Side-chain changes in a minibinder against a Spo0A C-terminal domain

A phenylalanine offers its aromatic ring from a helix at one side of this binding site, which continues across another helical surface to an extended loop. The target is a sporulation initiation factor Spo0A C-terminal domain-containing protein from Lachnospiraceae, possibly just one domain of it. Every structure here, and every gain, loss or lack of change in binding, is a computational estimate, not a measurement.

Target sequence: MDEIHKLLWRIGLRPNYVGYHYLAYAIKLVTEDETYLFNVTKRLYPEIASHSGTKVKNVERAIRSLITNYWDQFGGSYLSHLFGCPIVTKPYTREFIAILANILKLNTYV

Starting binder, 89 residues: MSAKELYEMLLKSPEEAKEYVDSGKATLSEKLILMIIIRQLKDAAKIIAKDPKDPDLQKAAKKFIKEMAELGKEYDKILKEYEKLEAKQ

Predicted starting complex, target first:
């Protein structure tokens, strides 16, 4: 969890957004089991919603909104550098989570 | 392979990237990363194709978009099959 928060702070995200905590937990789950990325609506979001005591729709909306705000504020330049591949358009939610999980894996965070 | 290595392989030879996936060497994670890279490259080429100061470059960009779309379709089929198997658990 500390390495996830360090990454999120590094790219400019802060915990004042509800979507921040959902995203941090999403990255944790995907780091533990990557198959969450292949069933986001039936596994990933429900698990986050259950953990957080909220509805799946709220989780999905909050993360998507956070990603949109991130992209509008920062664009893809620093994220491209960390990922190692150009990111020229806003990633889909699944893609954004996958990118951050991949960046953590390359830095050997377990 | 890292995202950077997958990206460089795809740029050097889309055929090599296809073979990496088709041969079964690519992990499921690597396939998803390749899908992300393919979409980003396709989107970059669309920007070039919209601003044609060089008709040959515009034509090359449109061809590249088609190539990336074909690769994306194939990888999307693979991921959808995996999603079906996960849903049956």
């Amino acid at each position: 969890m500390d390495e996830i928060h360090k990454l999120l702070w590094r790219i400019g995200l802060r915990p004042n957004y509800v979507g921040y905590h959902y995203l941090a937990y999403a990255i944790k789950l995907v780091t533990e089991d990557e198959t969450y990325l292949f069933n986001v609506t039936k596994r990933l979001y429900p698990e986050i919603a259950s953990h957080s005591g909220t509805k799946v729709k709220n989780v999905e909306r909050a993360i998507r909104s956070l990603i949109t705000n991130y992209w509008d504020q920062f664009g893809g330049s620093y994220l491209s550098h960390l990922f190692g591949c150009p990111i020229v358009t806003k990633p889909y939610t699944r893609e954004f989570i996958a990118i951050l999980a991949n960046i953590l894996k390359l830095n050997t965070y377990v | 392979m890292s995202a950077k290595e997958l990206y460089e392989m795809l740029l050097k030879s889309p055929e090599e990237a296809k073979e990496y996936v088709d041969s079964g060497k690519a992990t499921l994670s690597e396939k998803l990363i390749l899908m992300i890279i393919i979409r980003q490259l396709k989107d970059a080429a669309k920007i070039i194709a919209k601003d044609p100061k060089d008709p040959d470059l515009q034509k090359a960009a449109k061809k590249f978009i088609k190539e990336m779309a074909e690769l994306g379709k194939e990888y999307d089929k693979i991921l959808k099959e995996y999603e079906k198997l996960e849903a049956k658990q």

The ring belongs to target Phe38, and the binder meets it with helix 4 and the start of helix 3. The rest of helix 3 crosses target Phe83, Glu95 and Ile99 to reach the loop around Thr89, while helix 1 lies against target residues 83 to 86. Each mutant is compared with the template, the best design so far, and mutations always refer to the binder.

The first mutant, K4I with L79Y, is expected to be a weaker binder than the starting design. Ile4 touches target Gly84 as the lysine did. In helix 4, Tyr79 keeps the leucine's contact with target Phe38 and adds a hydrogen bond to Arg94. These contacts do not explain the loss, and the template stays.

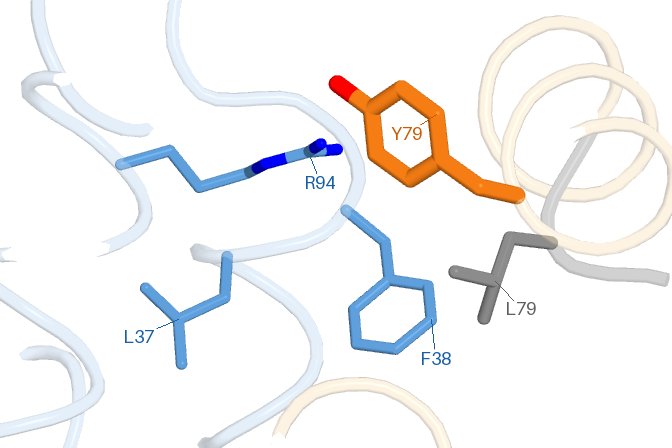
L79Y beside target Leu37, Phe38 and Arg94, with the old side chain gray, the new one orange and target residues blue. In every panel, a dashed line is a polar contact in that particular model; the text counts only contacts that most of the models share.

S29L with A44L leaves predicted binding about the same. Near the start of helix 3, Ser29 only grazes target Glu34, whereas leucine rests against Glu34, Ala98 and Asn102 and hydrogen-bonds to Glu34 through its backbone. Leu44 meets target Val88, as alanine did, and binder Glu86 loses its salt bridge to target Arg43. The pair is not kept.

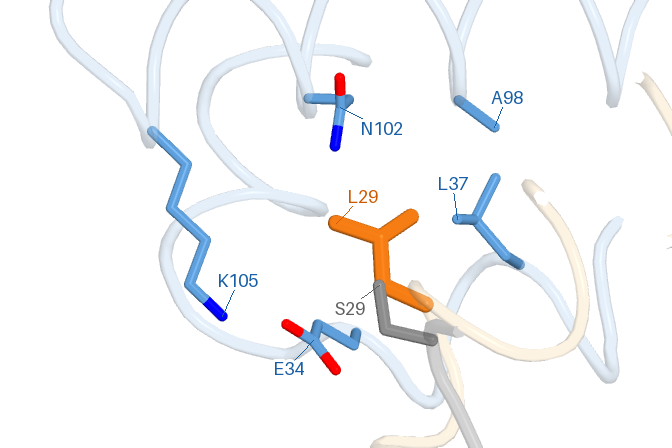
S29L among target Glu34, Ala98 and Asn102.

Pairing S29L with Y82V is predicted to be advantageous. Leu29 makes the same new contacts, and the smaller Val82 in helix 4 still reaches target Phe38. Binder Leu32 trades Phe38 for target Arg94 and Ala98. Leucine plausibly fills space that serine left empty, but since its previous pairing was neutral, the partner mutation seems to matter too. This mutant becomes the template.

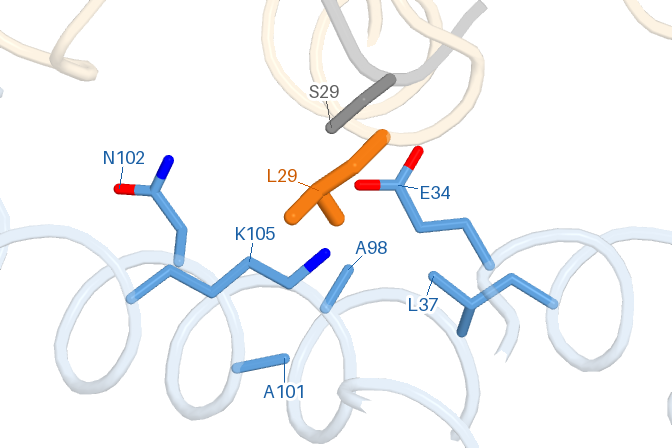
S29L with target Glu34, Ala98, Ala101 and Asn102.

With Q40E and L79F, predicted binding is much weaker. Glu40 in helix 3 keeps the glutamine's hydrogen bonds to target Val88 and Thr89, and Phe79 stays against target Phe38, though binder Arg39 loses its bond to the backbone of target Lys90. Placing a charge against the loop may be costly. Alternatively, position 79 may not suit a ring, as both aromatics tried there come with losses.

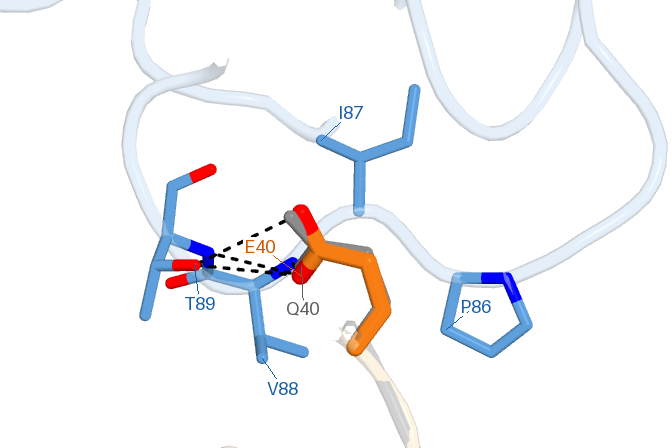
Q40E against target Ile87, Val88 and Thr89.

A3K plus L28I is predicted to destabilize the complex greatly. Where Ala3 in helix 1 simply touches target Phe83, lysine adds hydrogen bonds to that residue's backbone and to Asn102. At the start of helix 3, Ile28 still meets target Thr35 and Phe38 but lacks the leucine's backbone bond to Glu34. The new bonds may not repay the cost of stripping water from a lysine, although either mutation could be responsible.

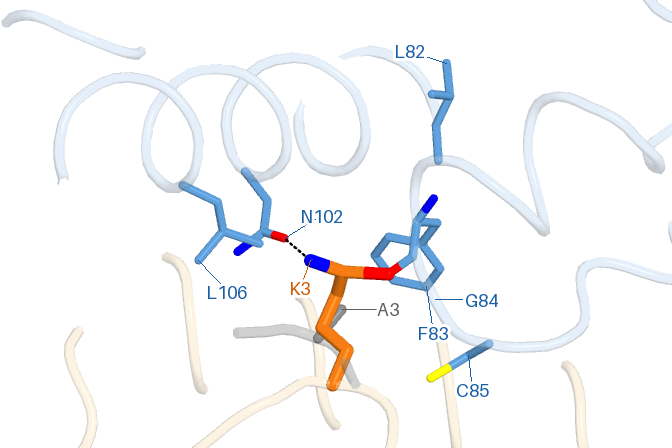
A3K near target Phe83, Gly84 and Asn102.

The combination of L32H and Q40H is predicted to be damaging. Leu32 lies against target Leu37, Arg94 and Ala98, while histidine retains only Leu37. His40 keeps the bond to the backbone of target Val88 but loses those to Thr89, and the salt bridge from binder Glu83 to target Arg94 disappears. A polar ring is probably a poor substitute for leucine in the largely nonpolar setting of position 32.

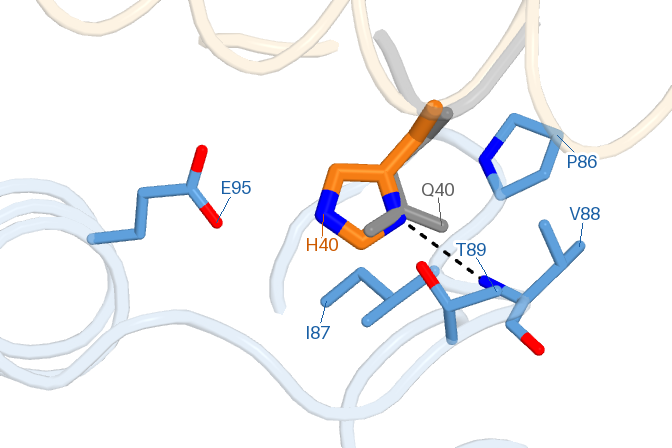
Q40H beside target Ile87, Val88 and Thr89.

A3L with L29K is expected to be a far weaker binder. Leu3 extends the alanine's contact from target Phe83 to Gly84, displacing that of binder Lys4. Lys29 gives up all the leucine's contacts and puts a positive charge near target Lys105, so lost packing and repulsion are likely causes. Both larger residues at position 3 have also accompanied large losses, which may mean room is limited there.

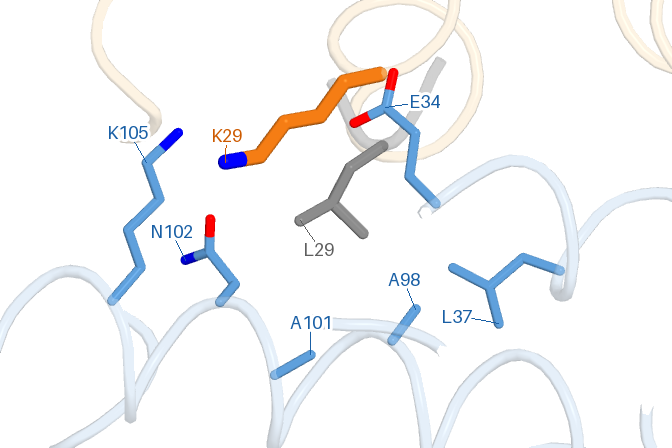
L29K among target Glu34, Asn102 and Lys105.

Predicted binding is also much weaker for L28M with I33P. Met28 holds on to target Phe38 but loses Thr35 and the backbone bond to Glu34. Pro33 keeps target Phe83 and lets go of Ala98 and Asn102. Proline has no amide hydrogen to sustain a helix, so it may distort helix 3, which would fit the contacts also lost by binder Leu29 and Leu32.

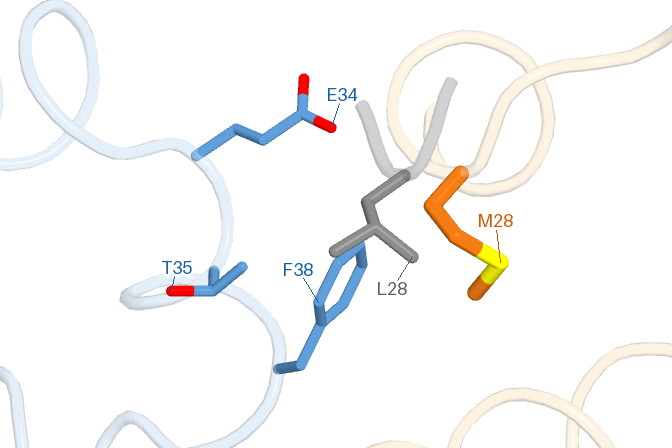
L28M by target Glu34, Thr35 and Phe38.

K4H and T27H are predicted to be tolerated together. His4 adds a hydrogen bond to the backbone of target Gly84, and His27, in the loop before helix 3, only brushes target Glu34, as threonine did. A bond at the edge of the site may be worth little more than the bond to water it replaces. The template is unchanged.

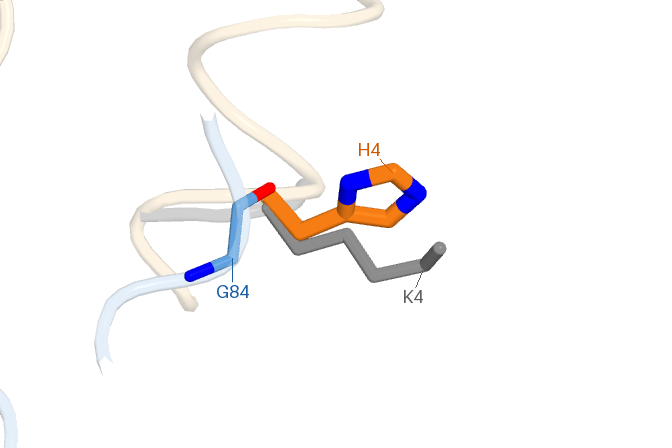
K4H next to target Gly84.

R39T with Q40N makes little difference to predicted binding. Arg39 in helix 3 hydrogen-bonds to target Thr89 and Lys90, leans on Tyr92 and forms a salt bridge with Glu95, whereas threonine makes no lasting contact. The shorter Asn40 keeps target Ile87 and the bond to Val88 but loses Thr89. This polar network seems to contribute less than its appearance suggests, but the pair offers no gain and is set aside.

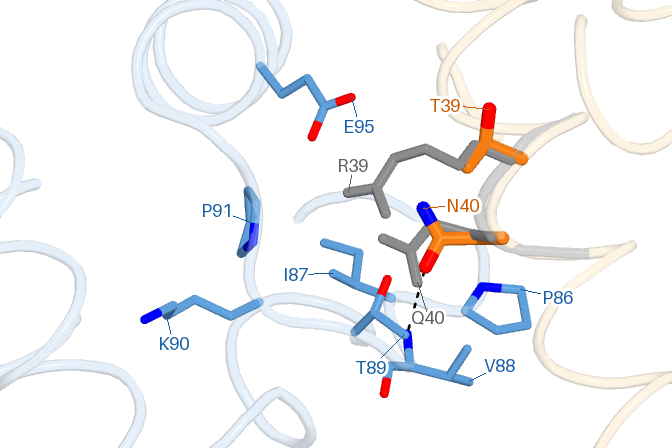
Q40N and R39T along target residues Pro86 to Pro91, with Glu95.

K63A with E86A, both in helix 4, is predicted to stabilize the complex. Position 63 has no persistent contact with the target before or after. Glu86 touches target Thr35 and Phe38 and bonds to Asn39 through its backbone, while alanine keeps only Phe38. The contacts do not explain the gain, though alanine favors helices and avoids holding a charge against the ring. Both mutations enter the template.

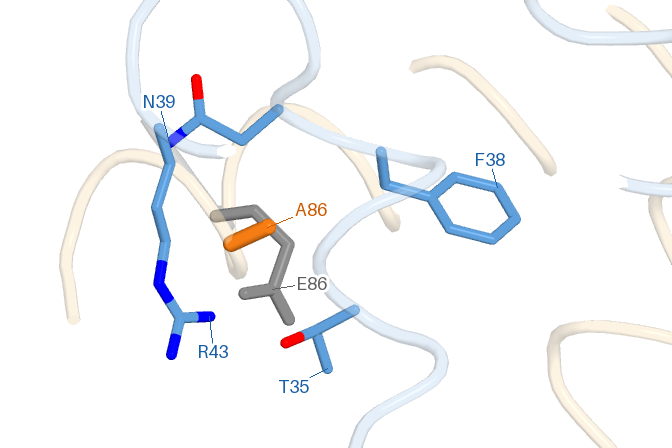
E86A near target Thr35, Phe38, Asn39 and Arg43.

The mutant carrying T27S and L28E is predicted to be severely damaging. Ser27 remains on the fringe of target Glu34. Glu28 retains target Phe38 but loses Glu34 and Thr35, along with the backbone bond. An acid so near the target's own Glu34 may be repelled, making position 28 the likelier cause.

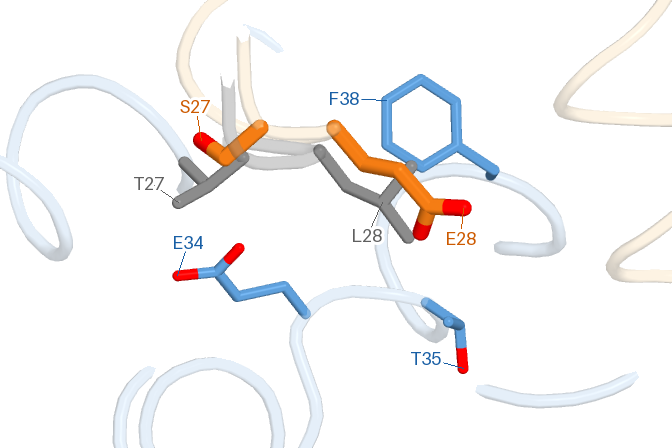
L28E and T27S with target Glu34, Thr35 and Phe38.

For L29S with Q40R, predicted binding is far weaker. Returning to serine removes the leucine's contacts with target Ala98, Ala101 and Asn102, and neighboring Leu28 on the binder loses its bond to target Glu34. Arg40 gains a salt bridge with target Glu95 but loses the bond to Val88. The bridge apparently cannot make up for the emptied space, and a charge at position 40 may itself be unfavorable.

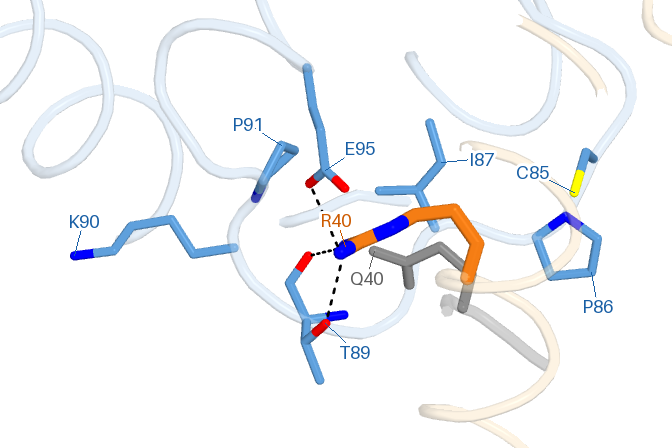
Q40R with target Ile87, Thr89 and Glu95.

L29V with Q89N is expected to give a weaker binder. Position 89, the binder's last residue, stays clear of the target. Val29 touches only target Glu34, and binder Leu28 again loses contacts. Valine is nonpolar but apparently too short to reach target Ala98, Ala101 and Asn102, so length seems to matter here as well as hydrophobicity.

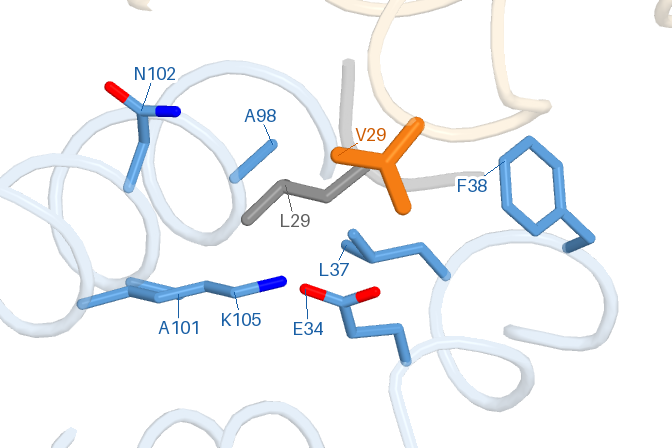
L29V facing target Glu34, Ala98, Ala101 and Asn102.

With Y7M and L85E, predicted binding is stronger. Tyr7 in helix 1 covers target Cys85 and Pro86, and methionine meets only Cys85. Position 85 in helix 4 makes no stable target contact with either residue. Binder Ile36 now reaches target Phe83, and binder Arg39 bonds to target Thr89. A flexible methionine may let helix 3 settle better, or glutamate may suit the binder's surface. Both pass into the template.

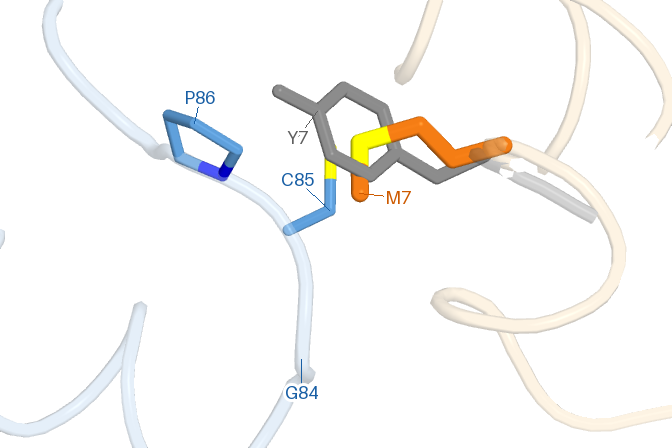
Y7M beside target Gly84, Cys85 and Pro86.

K4L with I33V is predicted to be tolerated, without improving on the template. Leu4 touches target Gly84 as lysine does. Val33 loses target Ala98 but keeps Phe83 and Asn102, suggesting that a slightly smaller nonpolar side chain is enough here.

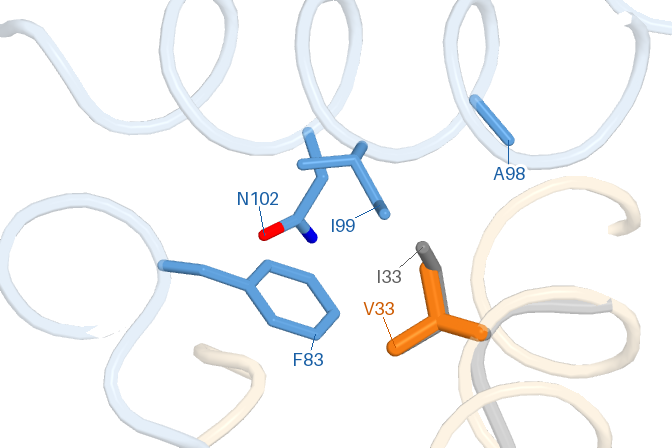
I33V among target Phe83, Ala98 and Asn102.

L28S with I36V is predicted to be neutral and is not adopted. In the middle of helix 3, Val36 preserves the isoleucine's contacts with target Phe83, Glu95 and Ile99. Ser28 keeps only target Phe38, much as Met28 and Glu28 did. Losing Glu34 and Thr35 therefore seems insufficient to explain those earlier losses, unless Val36 compensates here.

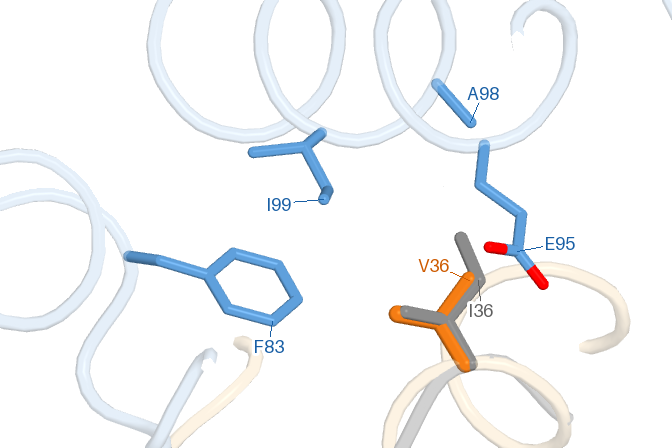
I36V against target Phe83, Glu95 and Ile99.

L28D with E83L is predicted to destabilize the complex markedly. Asp28 touches only target Phe38, like the tolerated serine, but brings a negative charge near Glu34. Leu83 in helix 4 stays against target Phe38 but cannot form the glutamate's salt bridge with Arg94. Repulsion, the missing bridge or both could account for the result.

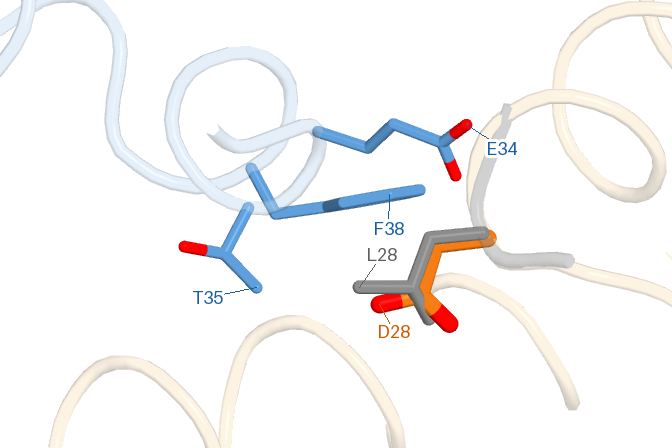
L28D near target Glu34, Thr35 and Phe38.

The best design is thus the template carrying Y7M, S29L, K63A, Y82V, L85E and E86A. It is expected to be a far stronger binder than the starting design, and its interface is predicted with confidence.

Final binder: MSAKELMEMLLKSPEEAKEYVDSGKATLLEKLILMIIIRQLKDAAKIIAKDPKDPDLQKAAKAFIKEMAELGKEYDKILKEVEKEAAKQ

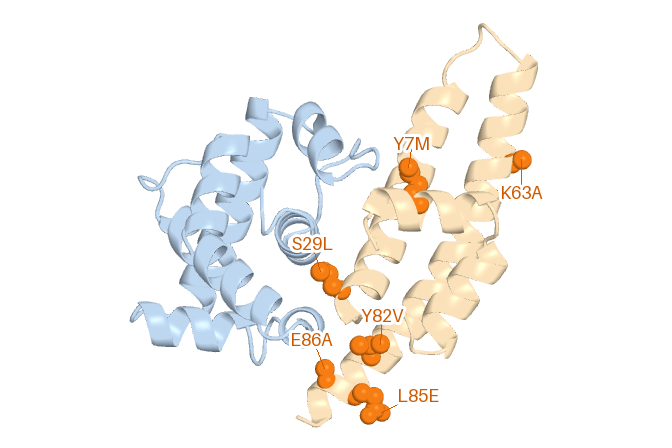
The final complex, with the target pale blue, the binder pale orange and side chains that differ from the start as orange spheres.

The predictions favor a nonpolar face on helix 3. The clearest preference is for leucine at binder position 29, reaching target Ala98, Ala101 and Asn102, since serine, valine and lysine all accompany losses. Leu32 covers target Leu37, Arg94 and Ala98, while positions 33 and 36 accept isoleucine or valine against target Phe83. Around target Phe38, the favored set is binder Leu28, Leu79, Val82 and Ala86, with Glu83 bridging to target Arg94. Helix 1 does best with Ala3 and Met7, and position 4 appears permissive. Against the target loop, the predictions favor a neutral amide at position 40, whereas binder Arg39 appears replaceable.

They argue against acids at binder position 28, a charge of either sign at 40, aromatics at 79, long side chains at 3, histidine at 32 and proline within helix 3. Because every mutant changes a pair of residues, each of these preferences is an inference. Overall, the predictions favor well-fitted nonpolar side chains over extra hydrogen bonds and salt bridges.